Interviewer: A tryptophan, with its broad, flat ring, sits on a helix near the start of our target, an NTF2 fold domain-containing protein from Hymenobacter. The binder is an 85-residue minibinder.

The target sequence is MKRWLLLLLWLCSIKPAAAQGYVDGRLVLGREFAEKHLQAAIADSARQKVVARQRRLPIASLSDTAAALSAIEPLLFRAYGKKGIERQRPYEIYRIEEYWVINGTLPYGYFGGVFIVVVDARNSRVLELIHGQ

The starting binder is SVKVKESGGDFISQEDMIALIDEFLELVEKKGAKTEEEVEKLLDEYMEEFRKENGVKDNPGPRYTMKFIYRELLKMALLLVALDQ

A model of the two together, with the target as the first chain:
């Protein structure tokens, strides 16, 4: 009796992360969230240098989404595991100024973090790579 | 014991989380834990078994999910103990 009441309370108390809504059954963070992450990554010069050194990609111009994904996915798979990253597809993909900002998505009814990556489209310099919880 | 292999350990479904909460609250009742310290001890043991059963590796994704699971289980177990006061 007490356990089922507590389970009902838990269900009523949980909410998805602050998202713009669902797109094809996926919780999305939205463009505004991507813009804030980009600005934070640009502003933190010390962190940028560390990330760029640790997360080096071959120098290339990333002119479209296919080029960006081809460059970034191998890095994501090495950092976080292929299966986990594939389950975060479809990604949110934004081109903002000279940068790609890409993050994973979660299906409805799931909890956990997603990856977020910021990369310079001109040269493949990675400014940020994190995975939430 | 509950398994989350479908998510690869990176995130957990609502259904799996409900199953974990139900299982752990049953354990708390069976062991008669009455204090936060007793609950925390049981939870540490429970999470270790969960890690073993679900193949959690030294990979940031599964560790992030483990923190969420821990916090939700602890919260619900402390509510259970409080109701029994």

Designer: Every structure here, and every gain, loss or tie, is a computational estimate rather than a measurement. The starting binder has no reliably predicted position on the target.

Interviewer: The first mutant has K5I and S7V in the binder's opening loop, with M17I and E26N in helix 1. How does its predicted binding stack up against the start?

Designer: Behind it. It finds no settled position either, so there are no contacts to explain the drop.

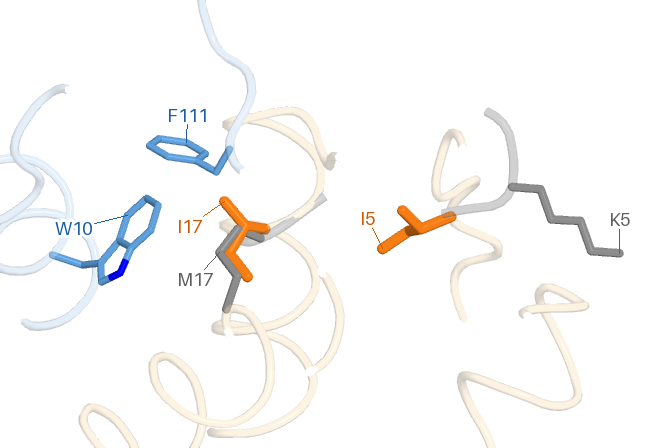
Binder mutations M17I and K5I near target W10 and F111, with old side chains gray, new ones orange and target residues blue. Throughout, dashed lines are the polar contacts of just the one model drawn; the text goes by what most predictions agree on, which may be fewer bonds.

Interviewer: Next are I12Y in the loop and F68W, R71H and E72V in helix 3. Tell me plainly whether they help or harm predicted binding.

Designer: They harm it. The larger aromatic side chains bring no dependable docking, and the cause stays unclear.

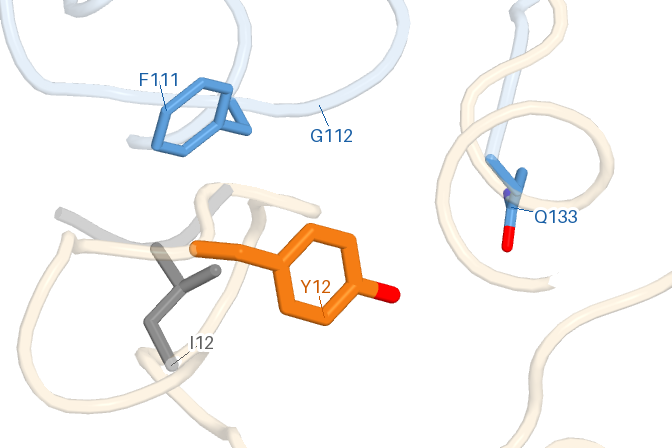
I12Y with target F111, G112 and Q133.

Interviewer: Is predicted binding lost with E26A in helix 1, plus Y64H, E72Y and L83D in helix 3?

Designer: Yes, it declines. The placement is still too uncertain to say why.

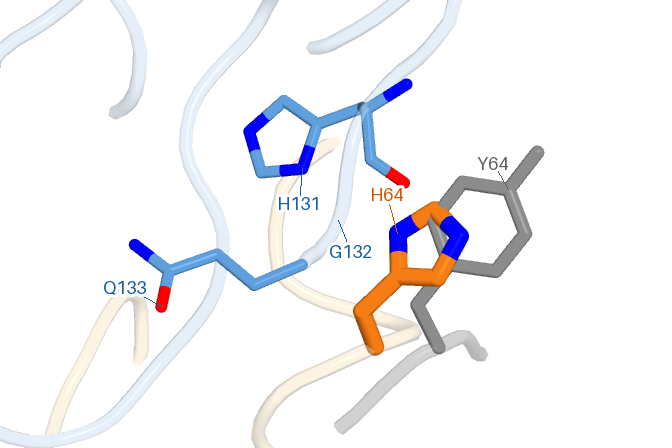
Y64H with target H131, G132 and Q133.

Interviewer: D10E lengthens an acidic loop side chain, and I21T makes helix 1 more polar. How does that compare in the model?

Designer: It falls behind, again without a trustworthy interface to inspect. The start remains the best design so far.

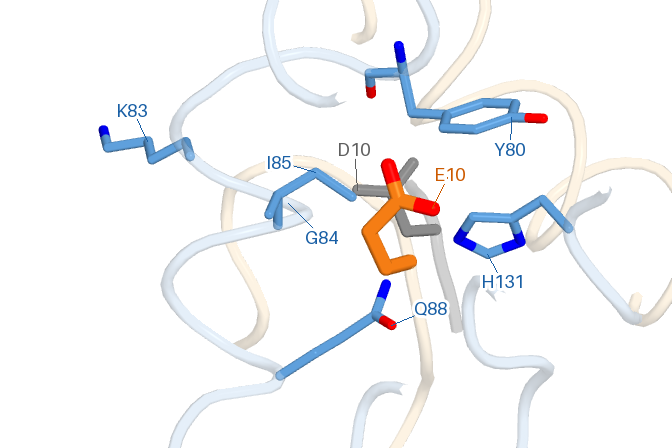
D10E with nearby target residues, including Y80, G84 and H131.

Interviewer: Do F11M in the loop and D22E in helix 1 help or harm predicted binding?

Designer: They help greatly, and a definite complex appears. Binder M11 rests against target R87, L106, P107 and Y110, while E22 lies against target L7. Flexible methionine may fit where a rigid ring cannot, and glutamate reaches farther than aspartate, but their contributions can't be separated. Both are carried forward.

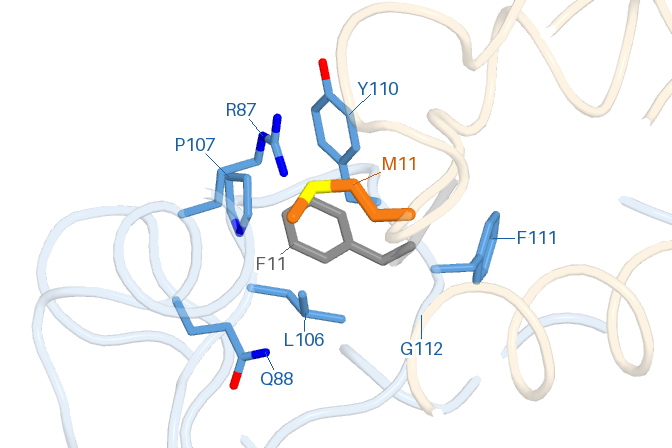
F11M with target residues including R87, L106, P107 and Y110.

Interviewer: Now T65I and D84N in helix 3. Binder T65 grazes target G112 and G113, and D84 forms a salt bridge with target K2. Is predicted binding lost?

Designer: Yes, it declines. I65 presses on target G112 and N84 hydrogen-bonds to K2. Binder P60 gains target H131, but binder E6 and S7 let go of target R87. Perhaps the bulkier isoleucine disturbs the neighboring loop, though the lost charge could also matter.

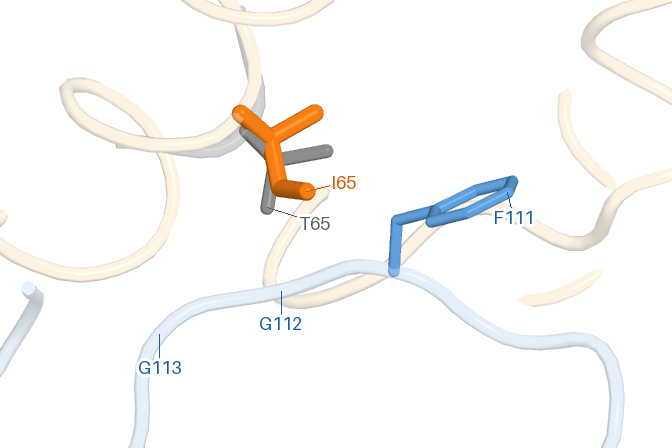
T65I with target F111, G112 and G113.

Interviewer: Consider Q14Y, F68W, E72R and L83Y. In helix 1, Q14 touches target W10, L11 and F111, and bonds backbone to backbone with G109. In helix 3, F68 meets target F111, E72 hydrogen-bonds to W10, and L83 touches L6. Where do the predictions put this mutant?

Designer: Far behind the best design so far. Y14 keeps the backbone bond and target F111 but leaves W10 and L11. W68 still meets F111, while R72 and Y83 have no lasting partners. Arginine cannot accept a hydrogen bond from tryptophan's ring NH as glutamate can, which may be part of the cost.

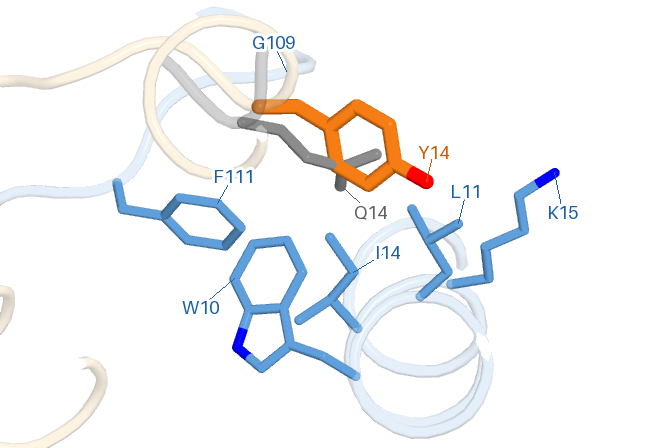
Q14Y with target residues including W10, L11, G109 and F111.

Interviewer: Take V4L, N59L, T65V and D84N. The loop residues V4 and N59 have no regular partners, T65 skims the target's glycines, and D84 pairs with target K2. Help or harm, as computed?

Designer: Help. Binder L4 stays free, L59 brushes target Y80 and G81, V65 brushes F111 and G112, and N84 hydrogen-bonds to K2. Valine is nonpolar at about threonine's size, which may suit that spot, but such light contacts hardly explain the gain. Evidently the K2 salt bridge is not essential. All four join F11M and D22E in the best design so far.

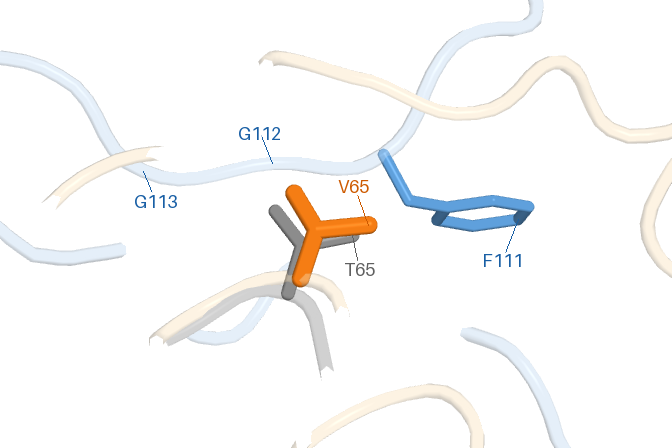
T65V with target F111, G112 and G113.

Interviewer: Then S13D, Y64M, E72R and K75R. Binder S13 touches target Y110, and Y64 lies across G112, G113, G132 and Q133. E72 bonds to target W10, and K75 just reaches the target's own S13. Is predicted binding lost?

Designer: Yes, heavily, and the binder no longer docks reliably. Removing both the tyrosine ring and the partner for W10 is a plausible cause, but no single mutation can be blamed.

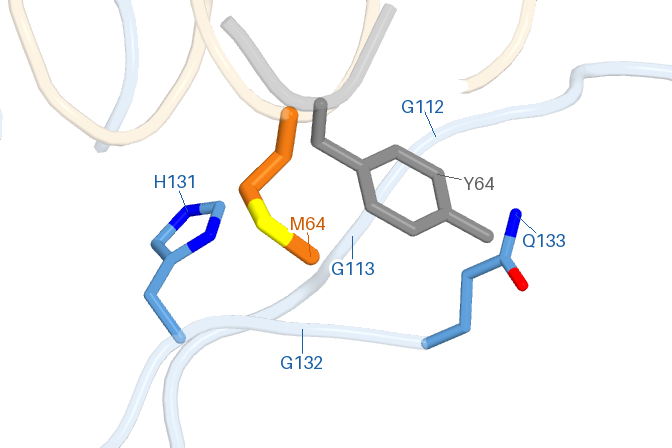
Y64M with target G112, G113, H131, G132 and Q133.

Interviewer: What about E26Q, where the glutamate grazes target R3, with Y64N on that glycine-rich patch? How does modelled binding stack up?

Designer: Far behind. Q26 leans on target R3, but N64 only brushes Q133. Binder P62 and R63 find new contacts around target H131, while binder E6 loses target R87 and Q14 loses W10. Glycines leave backbone exposed for a flat ring to cover, and asparagine is probably too small for that.

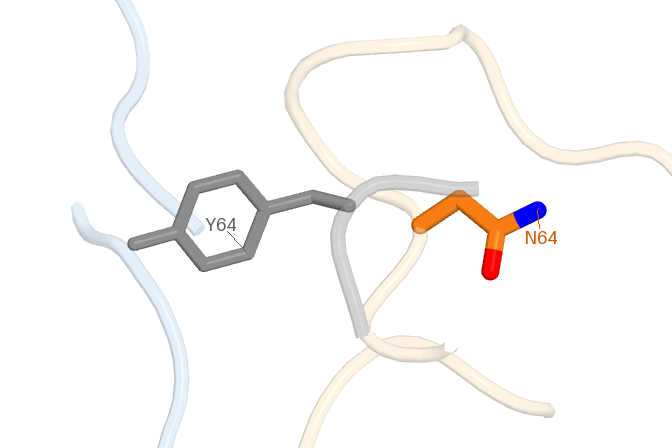
Y64N, with the old binder laid onto the new pose and no target residue close enough to draw.

Interviewer: This mutant has I18V, I21E, E29D and L79N. Both helix 1 isoleucines sit against target L7 and W10, E29 forms a salt bridge with R3, and L79, from helix 3, touches L6. Tell me plainly what the prediction says.

Designer: They harm binding in the model. None of the replacements holds a stable contact, and binder Q14, M17 and E22 also lose contacts along the target helix. That face is largely hydrophobic, so shorter or more polar side chains probably cover it poorly.

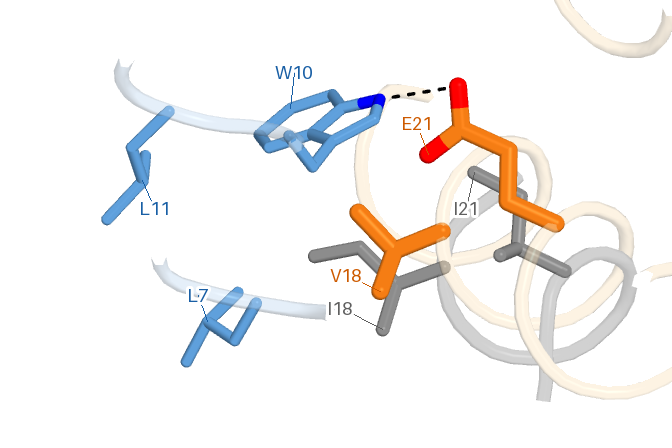
I18V and I21E with target L7, W10 and L11.

Interviewer: Is predicted binding lost with M11D, E22Y, G61Y and M76N? Binder M11 meets target R87, P107 and Y110, and E22 meets L7. In helix 3, G61 skims target H131 and M76 rests on L6 and W10.

Designer: Yes, it falls steeply, leaving no credible placement. Both methionines give way to short polar residues beside hydrophobic partners, a likely cost, though the added tyrosines could also crowd the interface.

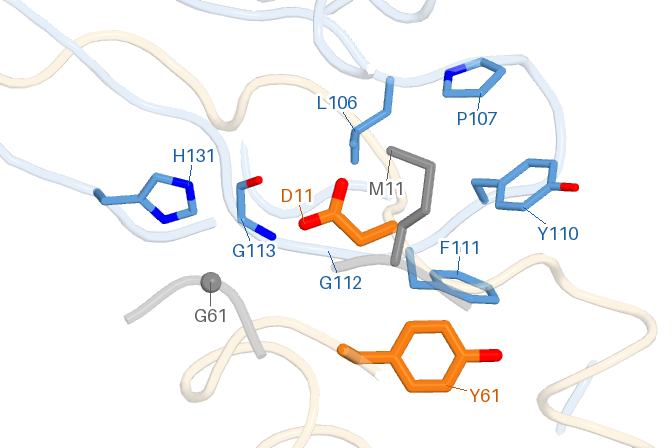
M11D and G61Y, laid onto the earlier design's pose, with target residues including P107, Y110 and H131.

Interviewer: Now E6L, I12V, E26K and E29L. Binder E6 has a backbone hydrogen bond to target R87. I12 lies against target F111, their backbones bonded. E26 grazes target R3 and E29 pairs with it. How does predicted binding compare?

Designer: Roughly level, so these aren't kept. L6 of the binder leans on target R87, V12 preserves both interactions with F111, and K26 and L29 make no lasting contact. Binder S7 loses target R87 and L25 loses R3, while M17 gains F111 and L59 settles on Y80. The R3 salt bridge looks dispensable, or else the new packing compensates.

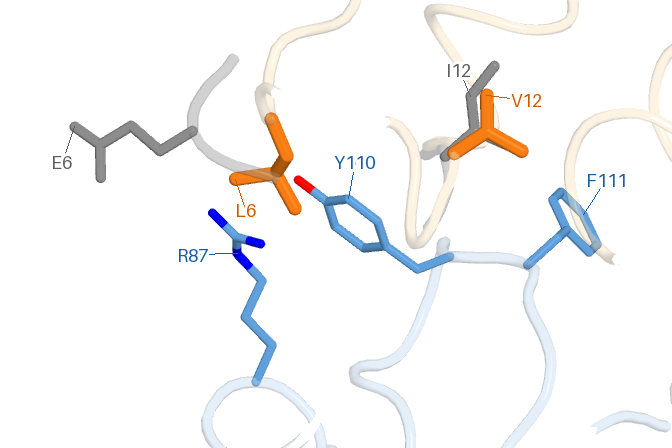
I12V and E6L with target R87, Y110 and F111.

Interviewer: E22M replaces the glutamate on target L7, and G61Q the glycine beside target H131. Do they help or harm computed binding?

Designer: They harm it badly, even though M22 spreads over target R3, W4 and L7, and Q61 reaches Y80. Binder F68 gains target I14. Binder D10 gives up its salt bridge with target R87 for a backbone bond to G113 and contact with H131. That loop rearrangement may be the cost, since added contact alone clearly doesn't ensure a better prediction.

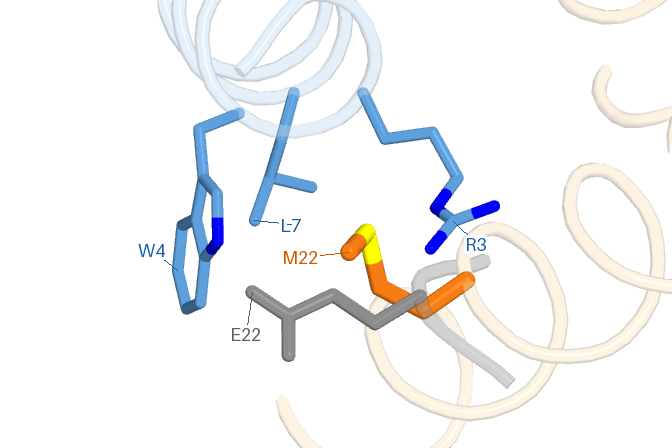
E22M with target R3, W4 and L7.

Interviewer: Y64S replaces the ring over the target's glycines, and L83W the leucine against target L6. Is predicted binding lost?

Designer: Yes, by a wide margin. W83 covers target K2, L5 and L6, but S64 only skims G113, G132 and Q133. As with asparagine, a small side chain leaves that patch mostly bare, which points toward the missing tyrosine without clearing the tryptophan.

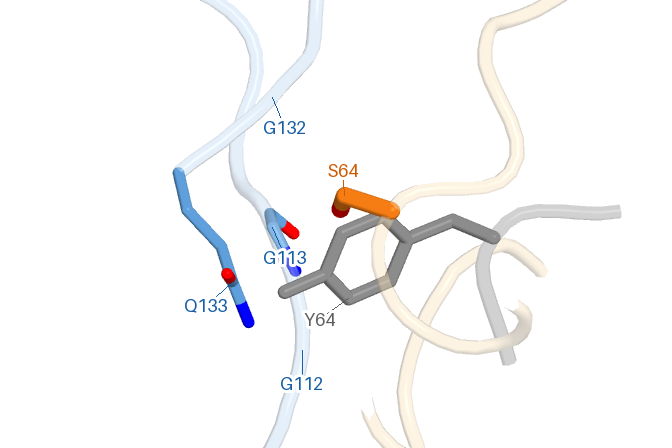
Y64S with target G112, G113, G132 and Q133.

Interviewer: E6D, G8D, M11L and I12D all lie in the binder's opening loop. E6 bonds to target R87, G8 grazes it, M11 nestles against R87, P107 and Y110, and I12 holds F111. Where does this one stand in the predictions?

Designer: Far behind, with no dependable docking. Aspartate at 12 would put charge against the target's phenylalanine, whereas valine kept that contact hydrophobic. Losing glycine's flexibility or methionine's shape could contribute too.

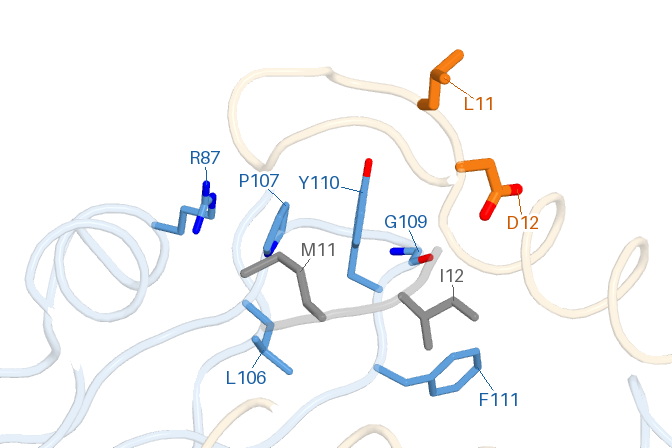
M11L and I12D, laid onto the earlier design's pose, with target residues including R87, Y110 and F111.

Interviewer: Next come E6G, Q14K, E22D and V65I. Binder E6 bonds to target R87, and Q14 links W10 and L11 with G109 and F111. E22 touches target L7, and V65 brushes F111 and G112. Help or harm, in the model?

Designer: Severe harm, and the binder shifts. G6 has no partner, K14 touches only target I14, and I65 grazes F111. D22 keeps target L7 and gains a salt bridge with R3, but binder S7 and D10 release target R87, and M11 leaves P107. Losing glutamine's link between the target's helix and loop may help explain the movement.

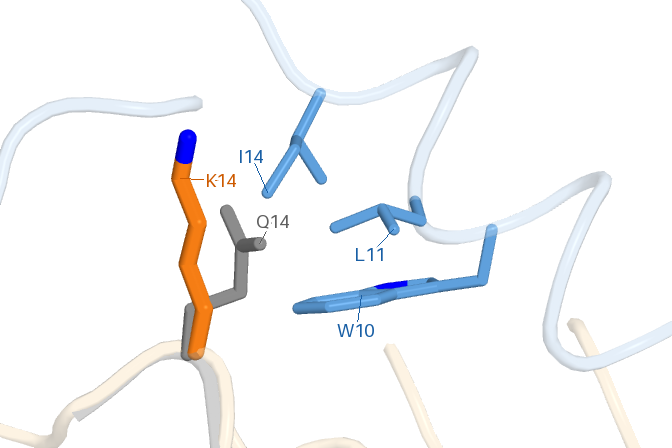
Q14K, with the old binder laid onto the new pose, beside target W10, L11 and I14.

Interviewer: Is predicted binding lost with E6P, S13I, E22L and L79F? The original residues contact target R87, Y110, L7 and L6, respectively.

Designer: Yes, sharply, and the binder again moves. L22 and F79 keep their partners, but P6 and I13 have none. Binder Q14, D58 and P60 find new partners in target I14, K36 and L29, while binder S7, D10 and M11 all leave target R87. Proline restricts the backbone and may bend the loop away, although it isn't tested alone.

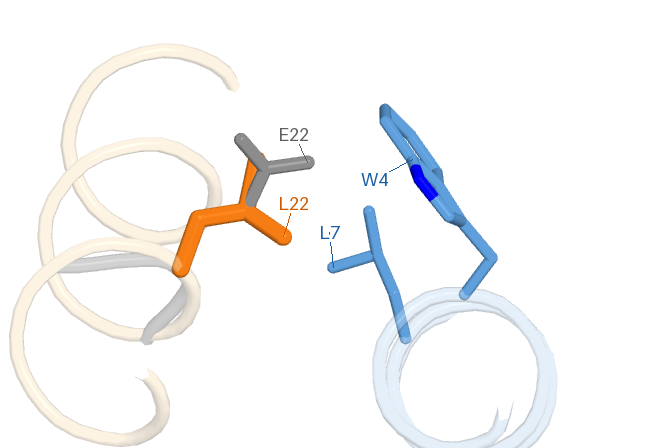
E22L, with the old binder laid onto the new pose, beside target W4 and L7.

Interviewer: Which design comes out best overall?

Designer: The one with V4L, F11M, D22E, N59L, T65V and D84N. It is predicted to bind far better than the start, with a confidently modelled interface.

Its sequence is SVKLKESGGDMISQEDMIALIEEFLELVEKKGAKTEEEVEKLLDEYMEEFRKENGVKDLPGPRYVMKFIYRELLKMALLLVALNQ

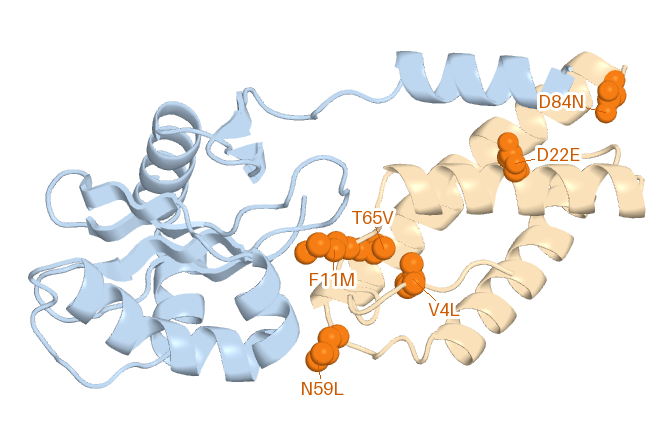
The final complex, with the target pale blue, the binder pale orange and side chains that differ from the start as orange spheres.

Interviewer: So what does this target want from a binder?

Designer: The predictions favor hydrophobic cover for target L6, L7 and W10, supplied by binder M17, I18, I21, L25, M76, L79, L80 and L83. Alongside them, binder E22 reaches target L7, E72 hydrogen-bonds to W10, and Q14 joins that helix to the target loop at G109 and F111.

They also favor a binder loop that holds target R87 through backbone bonds at 6 and 7 and the D10 salt bridge, with methionine at 11 against target P107 and Y110. Target F111 suits isoleucine or valine at binder position 12, with F68 nearby, and the glycine-rich patch suits a broad tyrosine ring at 64. Salt bridges to target K2 and R3 appear negotiable.

Because the mutations come in groups, these preferences are inferences. They argue against shrinking binder Y64, putting short polar side chains on the hydrophobic faces, using arginine at 72, or adding contacts at the price of the loop's hold on target R87.